A lone tryptophan, set beside a run of helical leucines, marked this site on a bacterial adenylyl-sulfate kinase. Charged and polar side chains bordered the hydrophobic patch, and a 70-residue minibinder was modelled against it. All structures and binding effects described here, however plausible, were computed rather than measured.

Target sequence: MAHRQQTGFAIWLTGLPASGKSTLAQALHQGLLERGIELQILDSDELRRRLTPNPTYSSEERNWFYDMLTLLAELLTENGINVLIAATASRQAYRQAARARIPRFAEIYVDCPPEVCRRRDPKGLWRRTDRGEITNLPGAGAAYEPPASPEVRVDTARLSVEEAARQSLARLDELGFFTTL

Starting binder sequence: MSDDDDDDFANYTEEGKDEFLDALEETLSKTLPPHVVEVLMSVLRLILDRGKRNGDPKTFRRLARRFLGN

Co-folded model of the target and the binder:
Amino acid sequence: MAHRQQTGFAIWLTGLPASGKSTLAQALHQGLLERGIELQILDSDELRRRLTPNPTYSSEERNWFYDMLTLLAELLTENGINVLIAATASRQAYRQAARARIPRFAEIYVDCPPEVCRRRDPKGLWRRTDRGEITNLPGAGAAYEPPASPEVRVDTARLSVEEAARQSLARLDELGFFTTL
Amino acid sequence: MSDDDDDDFANYTEEGKDEFLDALEETLSKTLPPHVVEVLMSVLRLILDRGKRNGDPKTFRRLARRFLGN
Repeated sequence: MAHRQQTGFAIWLTGLPASGKSTLAQALHQGLLERGIELQILDSDELRRRLTPNPTYSSEERNWFYDMLTLLAELLTENGINVLIAATASRQAYRQAARARIPRFAEIYVDCPPEVCRRRDPKGLWRRTDRGEITNLPGAGAAYEPPASPEVRVDTARLSVEEAARQSLARLDELGFFTTL
Repeated sequence: MSDDDDDDFANYTEEGKDEFLDALEETLSKTLPPHVVEVLMSVLRLILDRGKRNGDPKTFRRLARRFLGN
């Protein structure tokens, strides 16, 4: 039988705003590159600026946005390109839809308590929410549904980004996630 | 010229990739806003440049169903 190319994998980093998702994504990217594993980062903040430049922030727009994000990941992975998704995606349904559509999928829960996220607040979103300028921030004015069974959970309130990346890669190695077929 | 080894989208010449992408971009632009087309085209260029099989035919069928009406 002819050797068949394996699909790419998708790793979805979820967690509250300011939990350290984008920083962890960069550390994972670097760690995987050092192993000769290339990937594309799909960062929701960057993609929102491109896909919804005039945002309404409605639930309909969020549903469309995450459907588009999943489509992009699906297109890439079915063509053998690995992706790393950094997106809160507050409802489990968004992340579950991606899991259902992408055969090689792992979810990393970037577990940072709301009070720590609020103190860090690098984009000012928590401060704007506290001032009433934003009413839909996951974990404050809107619900955030943590993953029930993530492949990895990292405590970014206690771990350095380097430690969180090492633990994440070690756990995914244990699961055989990076094994070439 | 490429008949013997090349029977699908898997093996574009560089020039053929550009022509295909231009035609696809023009078609998508008829139904989608420019900023959405830009993102889709960047992903498709990446797939053609770095994809393991130079584009899975399912990719284009999926795009056609989603955005081009069958």

The binder's third helix laid Val36, Val39, Val43 and Ile47 along the target's Leu51, Trp64, Leu72, Leu75 and Leu76. Its fourth helix added Thr59, Arg62, Arg66 and Phe67. Each variant was made from, and compared with, the best design so far, called the template.

The Thr59Phe variant was predicted to bind less avidly than the template. In the fourth helix, Thr59 had rested on the target's Leu75 and hydrogen-bonded to its Glu78 and Asn79. Phenylalanine kept only the leucine contact, suggesting that a large ring without a hydroxyl suited this polar border poorly.

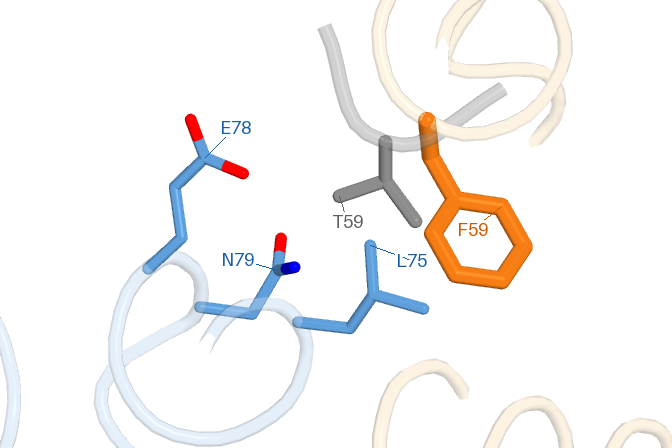
Thr59Phe is shown with the old side chain in gray, the new one in orange, and target residues Leu75, Glu78 and Asn79 in blue. The close-ups each come from a single predicted structure, whose polar contacts are dashed; the description keeps to bonds found in a majority of the models.

Put simply, Val39Ser made the binder stick far less tightly in the prediction. From the third helix, Val39 had nestled among the target's Arg50, Leu51 and Leu72, whereas the serine variant could not be placed reliably. A small hydroxyl group probably left this hydrophobic space underfilled and was costly to remove from water.

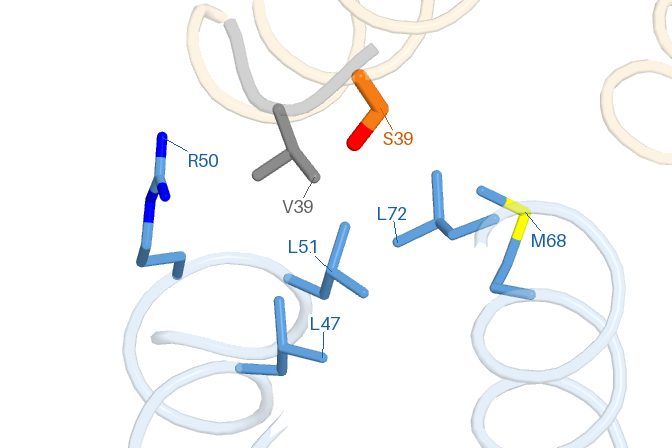
Val39Ser is overlaid on the template's pose, among target residues Leu47, Arg50, Leu51, Met68 and Leu72.

As a result of His35Gln, Arg62Glu and Phe67Arg together, much of the predicted affinity was lost. His35 had hydrogen-bonded to the backbone of the target's Leu51, Arg62 had paired with its Glu74 and Glu78, and Phe67 had covered its Met68 and Leu71. No dependable binding arrangement emerged. Facing acids with an acid, or putting a charge on a hydrophobic surface, could explain the loss, but no mutation could be blamed individually.

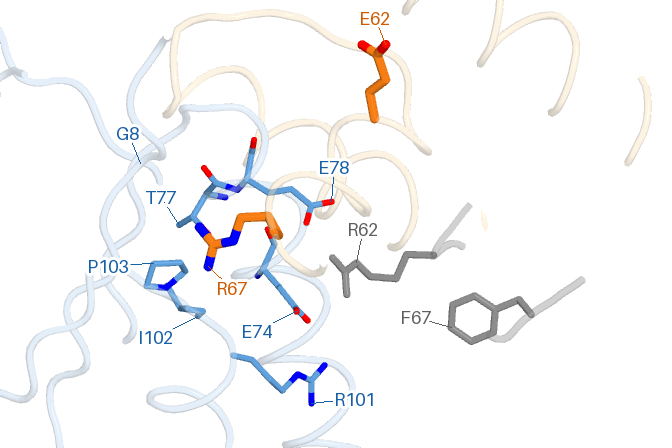
Arg62Glu and Phe67Arg are overlaid on the template's pose, with target residues including Glu74, Glu78 and Arg101.

Adding Glu38Arg, Ile47Leu and Arg66Lys was expected to make binding far weaker. The binder's Glu38 had only grazed the target's Arg50, while Ile47 had fitted against the target's Leu75, Leu76 and Asn79, and Arg66 had formed a salt bridge with its Asp67. The variant's placement was uncertain. Charge repulsion at position 38, altered branching at 47 or shorter reach at 66 might each have contributed.

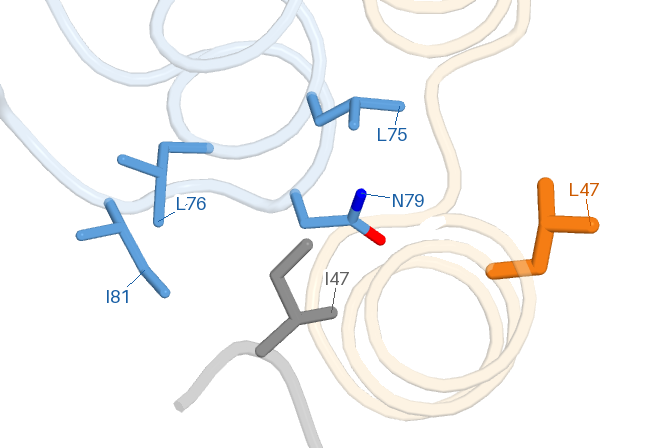
Ile47Leu is overlaid on the template's pose, beside target residues Leu75, Leu76, Asn79 and Ile81.

With Ser42Glu, computed affinity improved over the template. Ser42, in the third helix, had scarcely reached the target's Arg50. The longer, negatively charged glutamate formed a salt bridge with it, the likely source of the gain. This variant became the template.

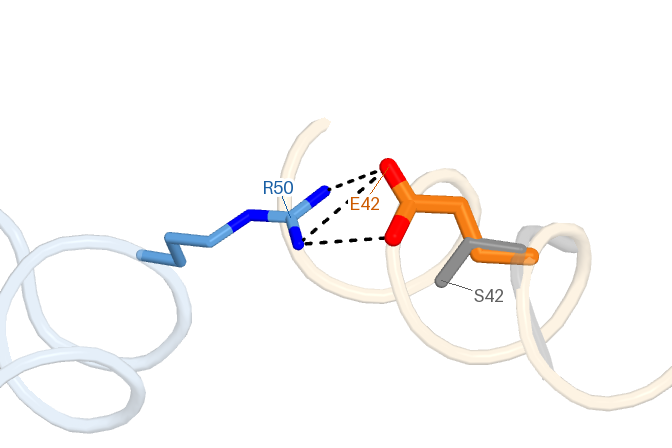
Ser42Glu is shown with the target's Arg50.

The Lys52Asn variant was predicted to bind about as well as the template. Lys52, in the third helix, had leaned on the target's loop residue Gln5, while asparagine found no lasting partner. That contact apparently contributed little, and the template stayed unchanged.

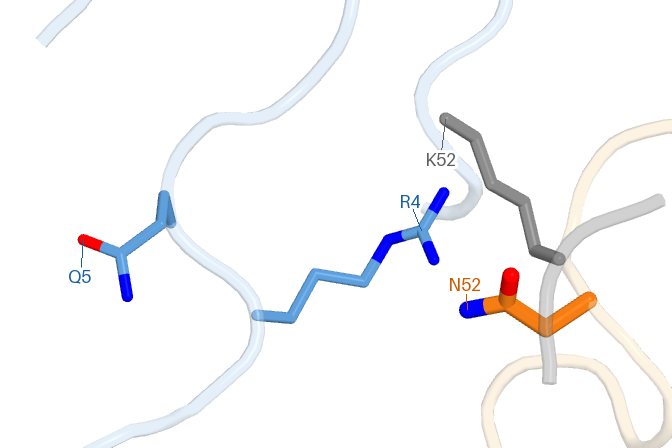
Lys52Asn is shown with the target's Arg4 and Gln5.

In the model, the binder mutations Leu46Gln, Arg50Asn and Arg66Asn made it stick far less tightly. Gln46 only brushed the target's Gln40 and Leu76, where leucine had packed, and Asn66 gave up the salt bridge to its Asp67, although Asn50 settled against its Ile81. The binder also shifted, separating its Val39, Lys52 and Asp56 from the target's Leu72, Gln5 and Asn79, respectively. Lost packing and lost charge pairing may both have mattered.

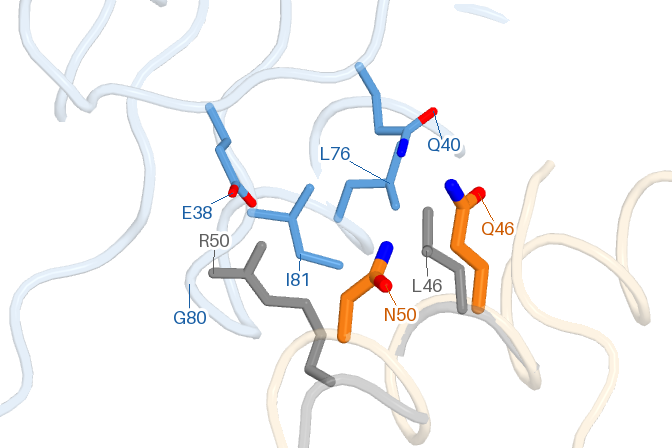
The binder's Leu46Gln and Arg50Asn are shown with target residues Glu38, Gln40, Leu76, Gly80 and Ile81.

As a result of Phe67Leu, predicted affinity was neither gained nor lost. Phenylalanine had lain on the target's Met68 and Leu71, whereas leucine met its Leu75 in a shifted pose. Gains elsewhere, including a salt bridge from binder Arg66 to target Glu74, may have offset losses such as the packing of binder Leu46 on target Leu76. The mutation was not kept.

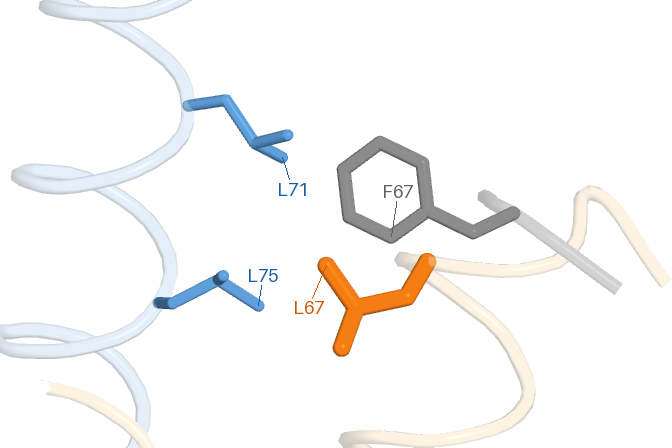
Phe67Leu is shown near the target's Leu71 and Leu75, with the old binder superimposed on the new pose.

Introducing Phe67Trp was expected to make binding weaker. Tryptophan left the target's Met68 and Leu71 without finding another stable contact, and the binder's Lys52 and Asp56 lost their partners too. Since leucine had been tolerated, position 67 seemed to need a hydrophobic group that fitted the surface, and the indole was perhaps too bulky.

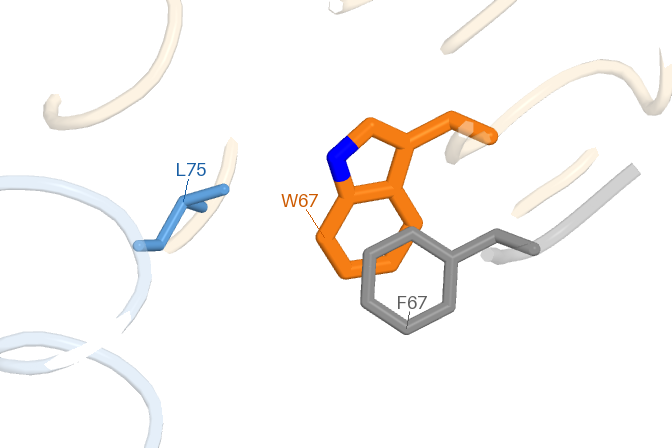
Phe67Trp is shown near the target's Leu75, with the old binder superimposed on the new pose.

With Val43Ile, modelled affinity stayed about level with the template. Val43, in the third helix, had touched the target's Leu72 and Leu76, while isoleucine touched only Leu76. Both side chains are branched and hydrophobic, which probably made them similarly suitable. Valine stayed.

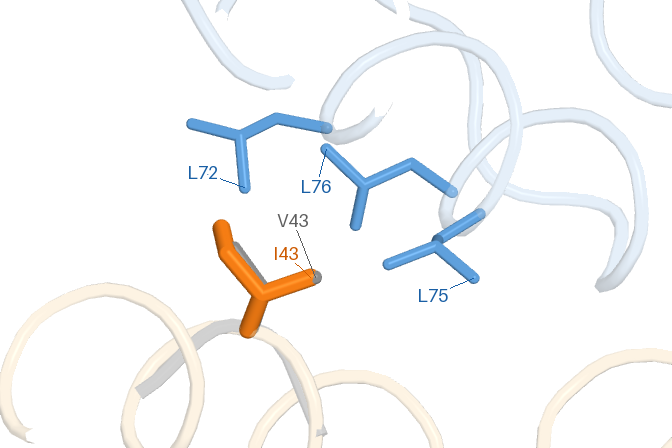
Val43Ile is shown with the target's Leu72, Leu75 and Leu76.

The Thr59Ser variant was predicted to bind more avidly than the template. Serine kept the hydrogen bond to the target's Asn79 but gave up threonine's packing on its Leu75. The binder shifted, bringing its Arg62 to the target's Asn79 and its Arg66 to the target's Glu74 and Leu75. Meanwhile, its Leu46, Lys52 and Asp56 parted from the target's Leu76, Gln5 and Asn79. Taken with the phenylalanine result, this suggested that a small polar residue let the fourth helix sit more favorably. Ser59 was carried forward.

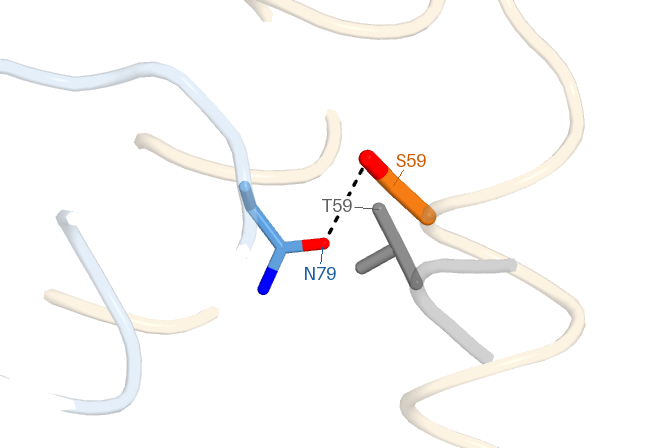
Thr59Ser is shown near the target's Asn79, with the old binder superimposed on the new pose.

Put simply, Glu38Ala, Val39Ala and Glu42Gly made the modelled binder stick far less tightly. All three trimmed side chains near the target's Arg50, removing the Glu42 salt bridge and shrinking the valine that also met the target's Leu51. No trustworthy pose remained. Glycine may also have loosened the helix, though these effects could not be separated.

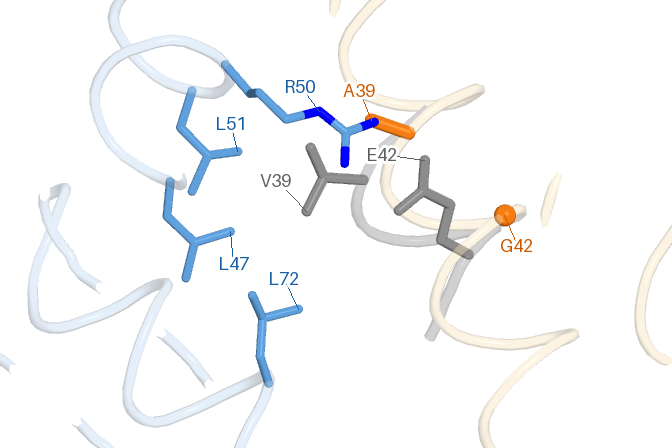
Val39Ala and Glu42Gly are overlaid on the template's pose, with target residues Leu47, Arg50, Leu51 and Leu72.

As a result of Arg62Asn, computed affinity was essentially unchanged. In this template, Arg62 hydrogen-bonded to the target's Asn79 and no longer paired with its glutamates. Asparagine preserved that bond, which may explain the tolerance, even though the binder's Ser59 lost its own bond to the same residue. Arginine was retained.

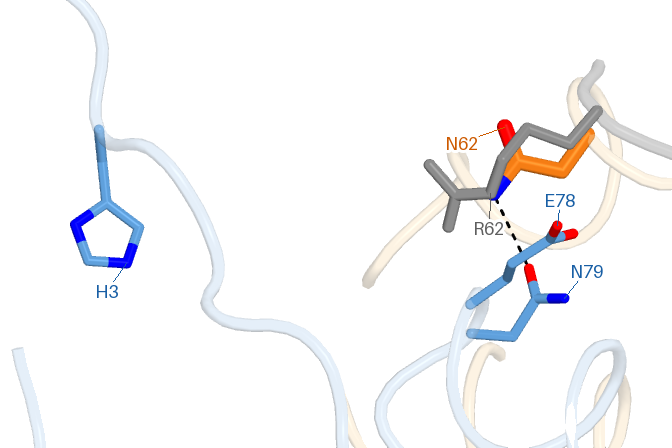
Arg62Asn is shown with the target's His3, Glu78 and Asn79.

Adding Leu32Tyr, Arg50His and Lys58Glu to the binder was expected to make binding tighter. In a binder loop, Tyr32 reached the target's Met68, where leucine had made no stable contact. His50 lay against the target's Gly80 and Ile81 as arginine had, but without the hydrogen bond to the Gly80 backbone. Position 58 held no steady contact before or after. The new aromatic packing was a plausible cause, though it was never tested alone, and all three mutations entered the template.

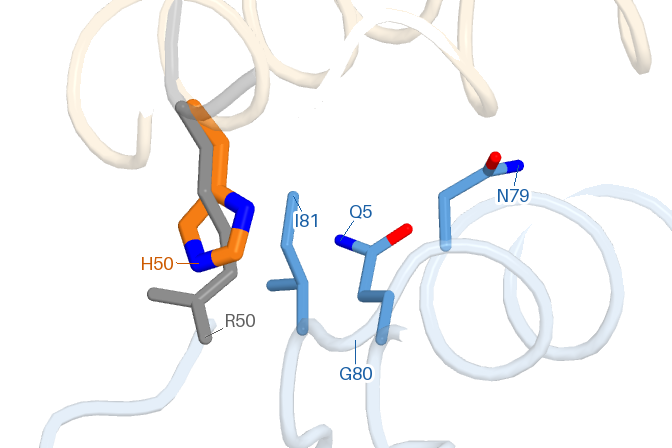
The binder's Arg50His is shown with target residues Gln5, Asn79, Gly80 and Ile81.

With Leu46Ile, predicted affinity was retained from the template. Both side chains rested on Gln40 in a target strand, so the position of the branch apparently mattered little. Leucine stayed.

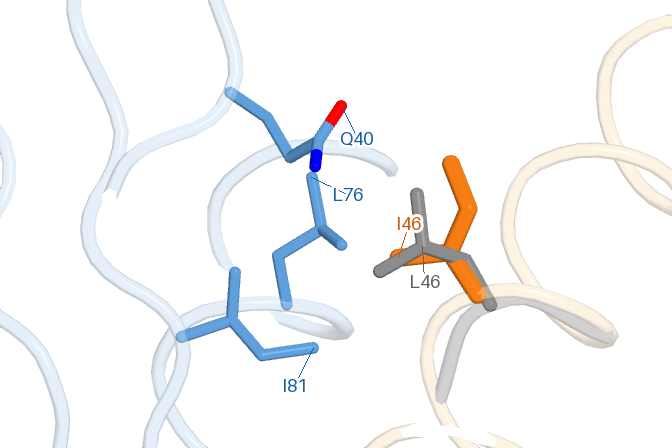
Leu46Ile is shown with the target's Gln40, Leu76 and Ile81.

The Lys52Ala variant was expected to bind about as well as the template. Neither lysine nor alanine engaged the target consistently in this pose, which fitted the earlier tolerance of asparagine. The mutation was not adopted.

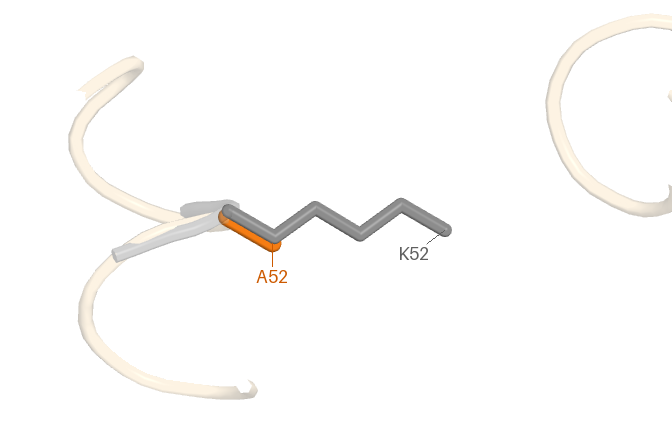
Lys52Ala is shown with no target residue close enough to be drawn.

The best design overall combined Leu32Tyr, Ser42Glu, Arg50His, Lys58Glu and Thr59Ser. It was predicted to bind far better than the starting binder, and its interface was modelled with confidence.

Final binder sequence: MSDDDDDDFANYTEEGKDEFLDALEETLSKTYPPHVVEVLMEVLRLILDHGKRNGDPESFRRLARRFLGN

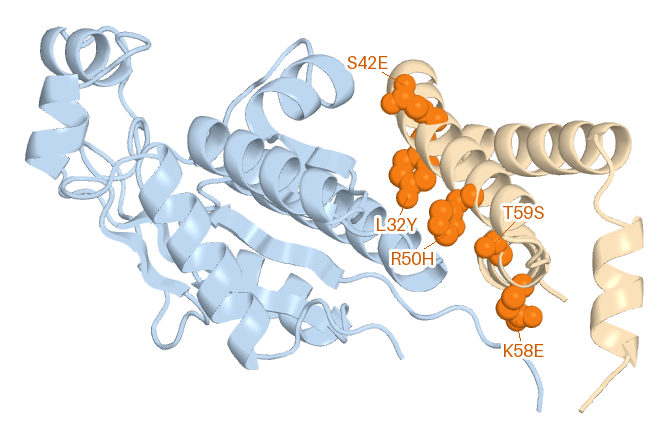
The final complex is shown with the target in pale blue, the binder in pale orange, and side chains that differ from the start as orange spheres.

The predictions favored a hydrophobic stripe on the binder's third helix, with Val36, Val39, Val43 and Ile47 covering the target's leucines and Trp64. Around it, they favored a glutamate at 42 facing the target's Arg50, a small polar residue at 59 and a hydrogen-bonding one at 62 near its Asn79, and phenylalanine or leucine at 67. The best design also set Tyr32 and Leu40 on the target's Met68, His35 against its Leu51 backbone, and Arg66 beside its Glu74 and Glu78, though none of these was tested alone. Binder positions 43 and 46 accepted isoleucine, and 52 was permissive. The predictions disfavored serine at 39, phenylalanine at 59 and tryptophan at 67, along with combinations that stripped hydrophobic packing while removing or reversing complementary charges.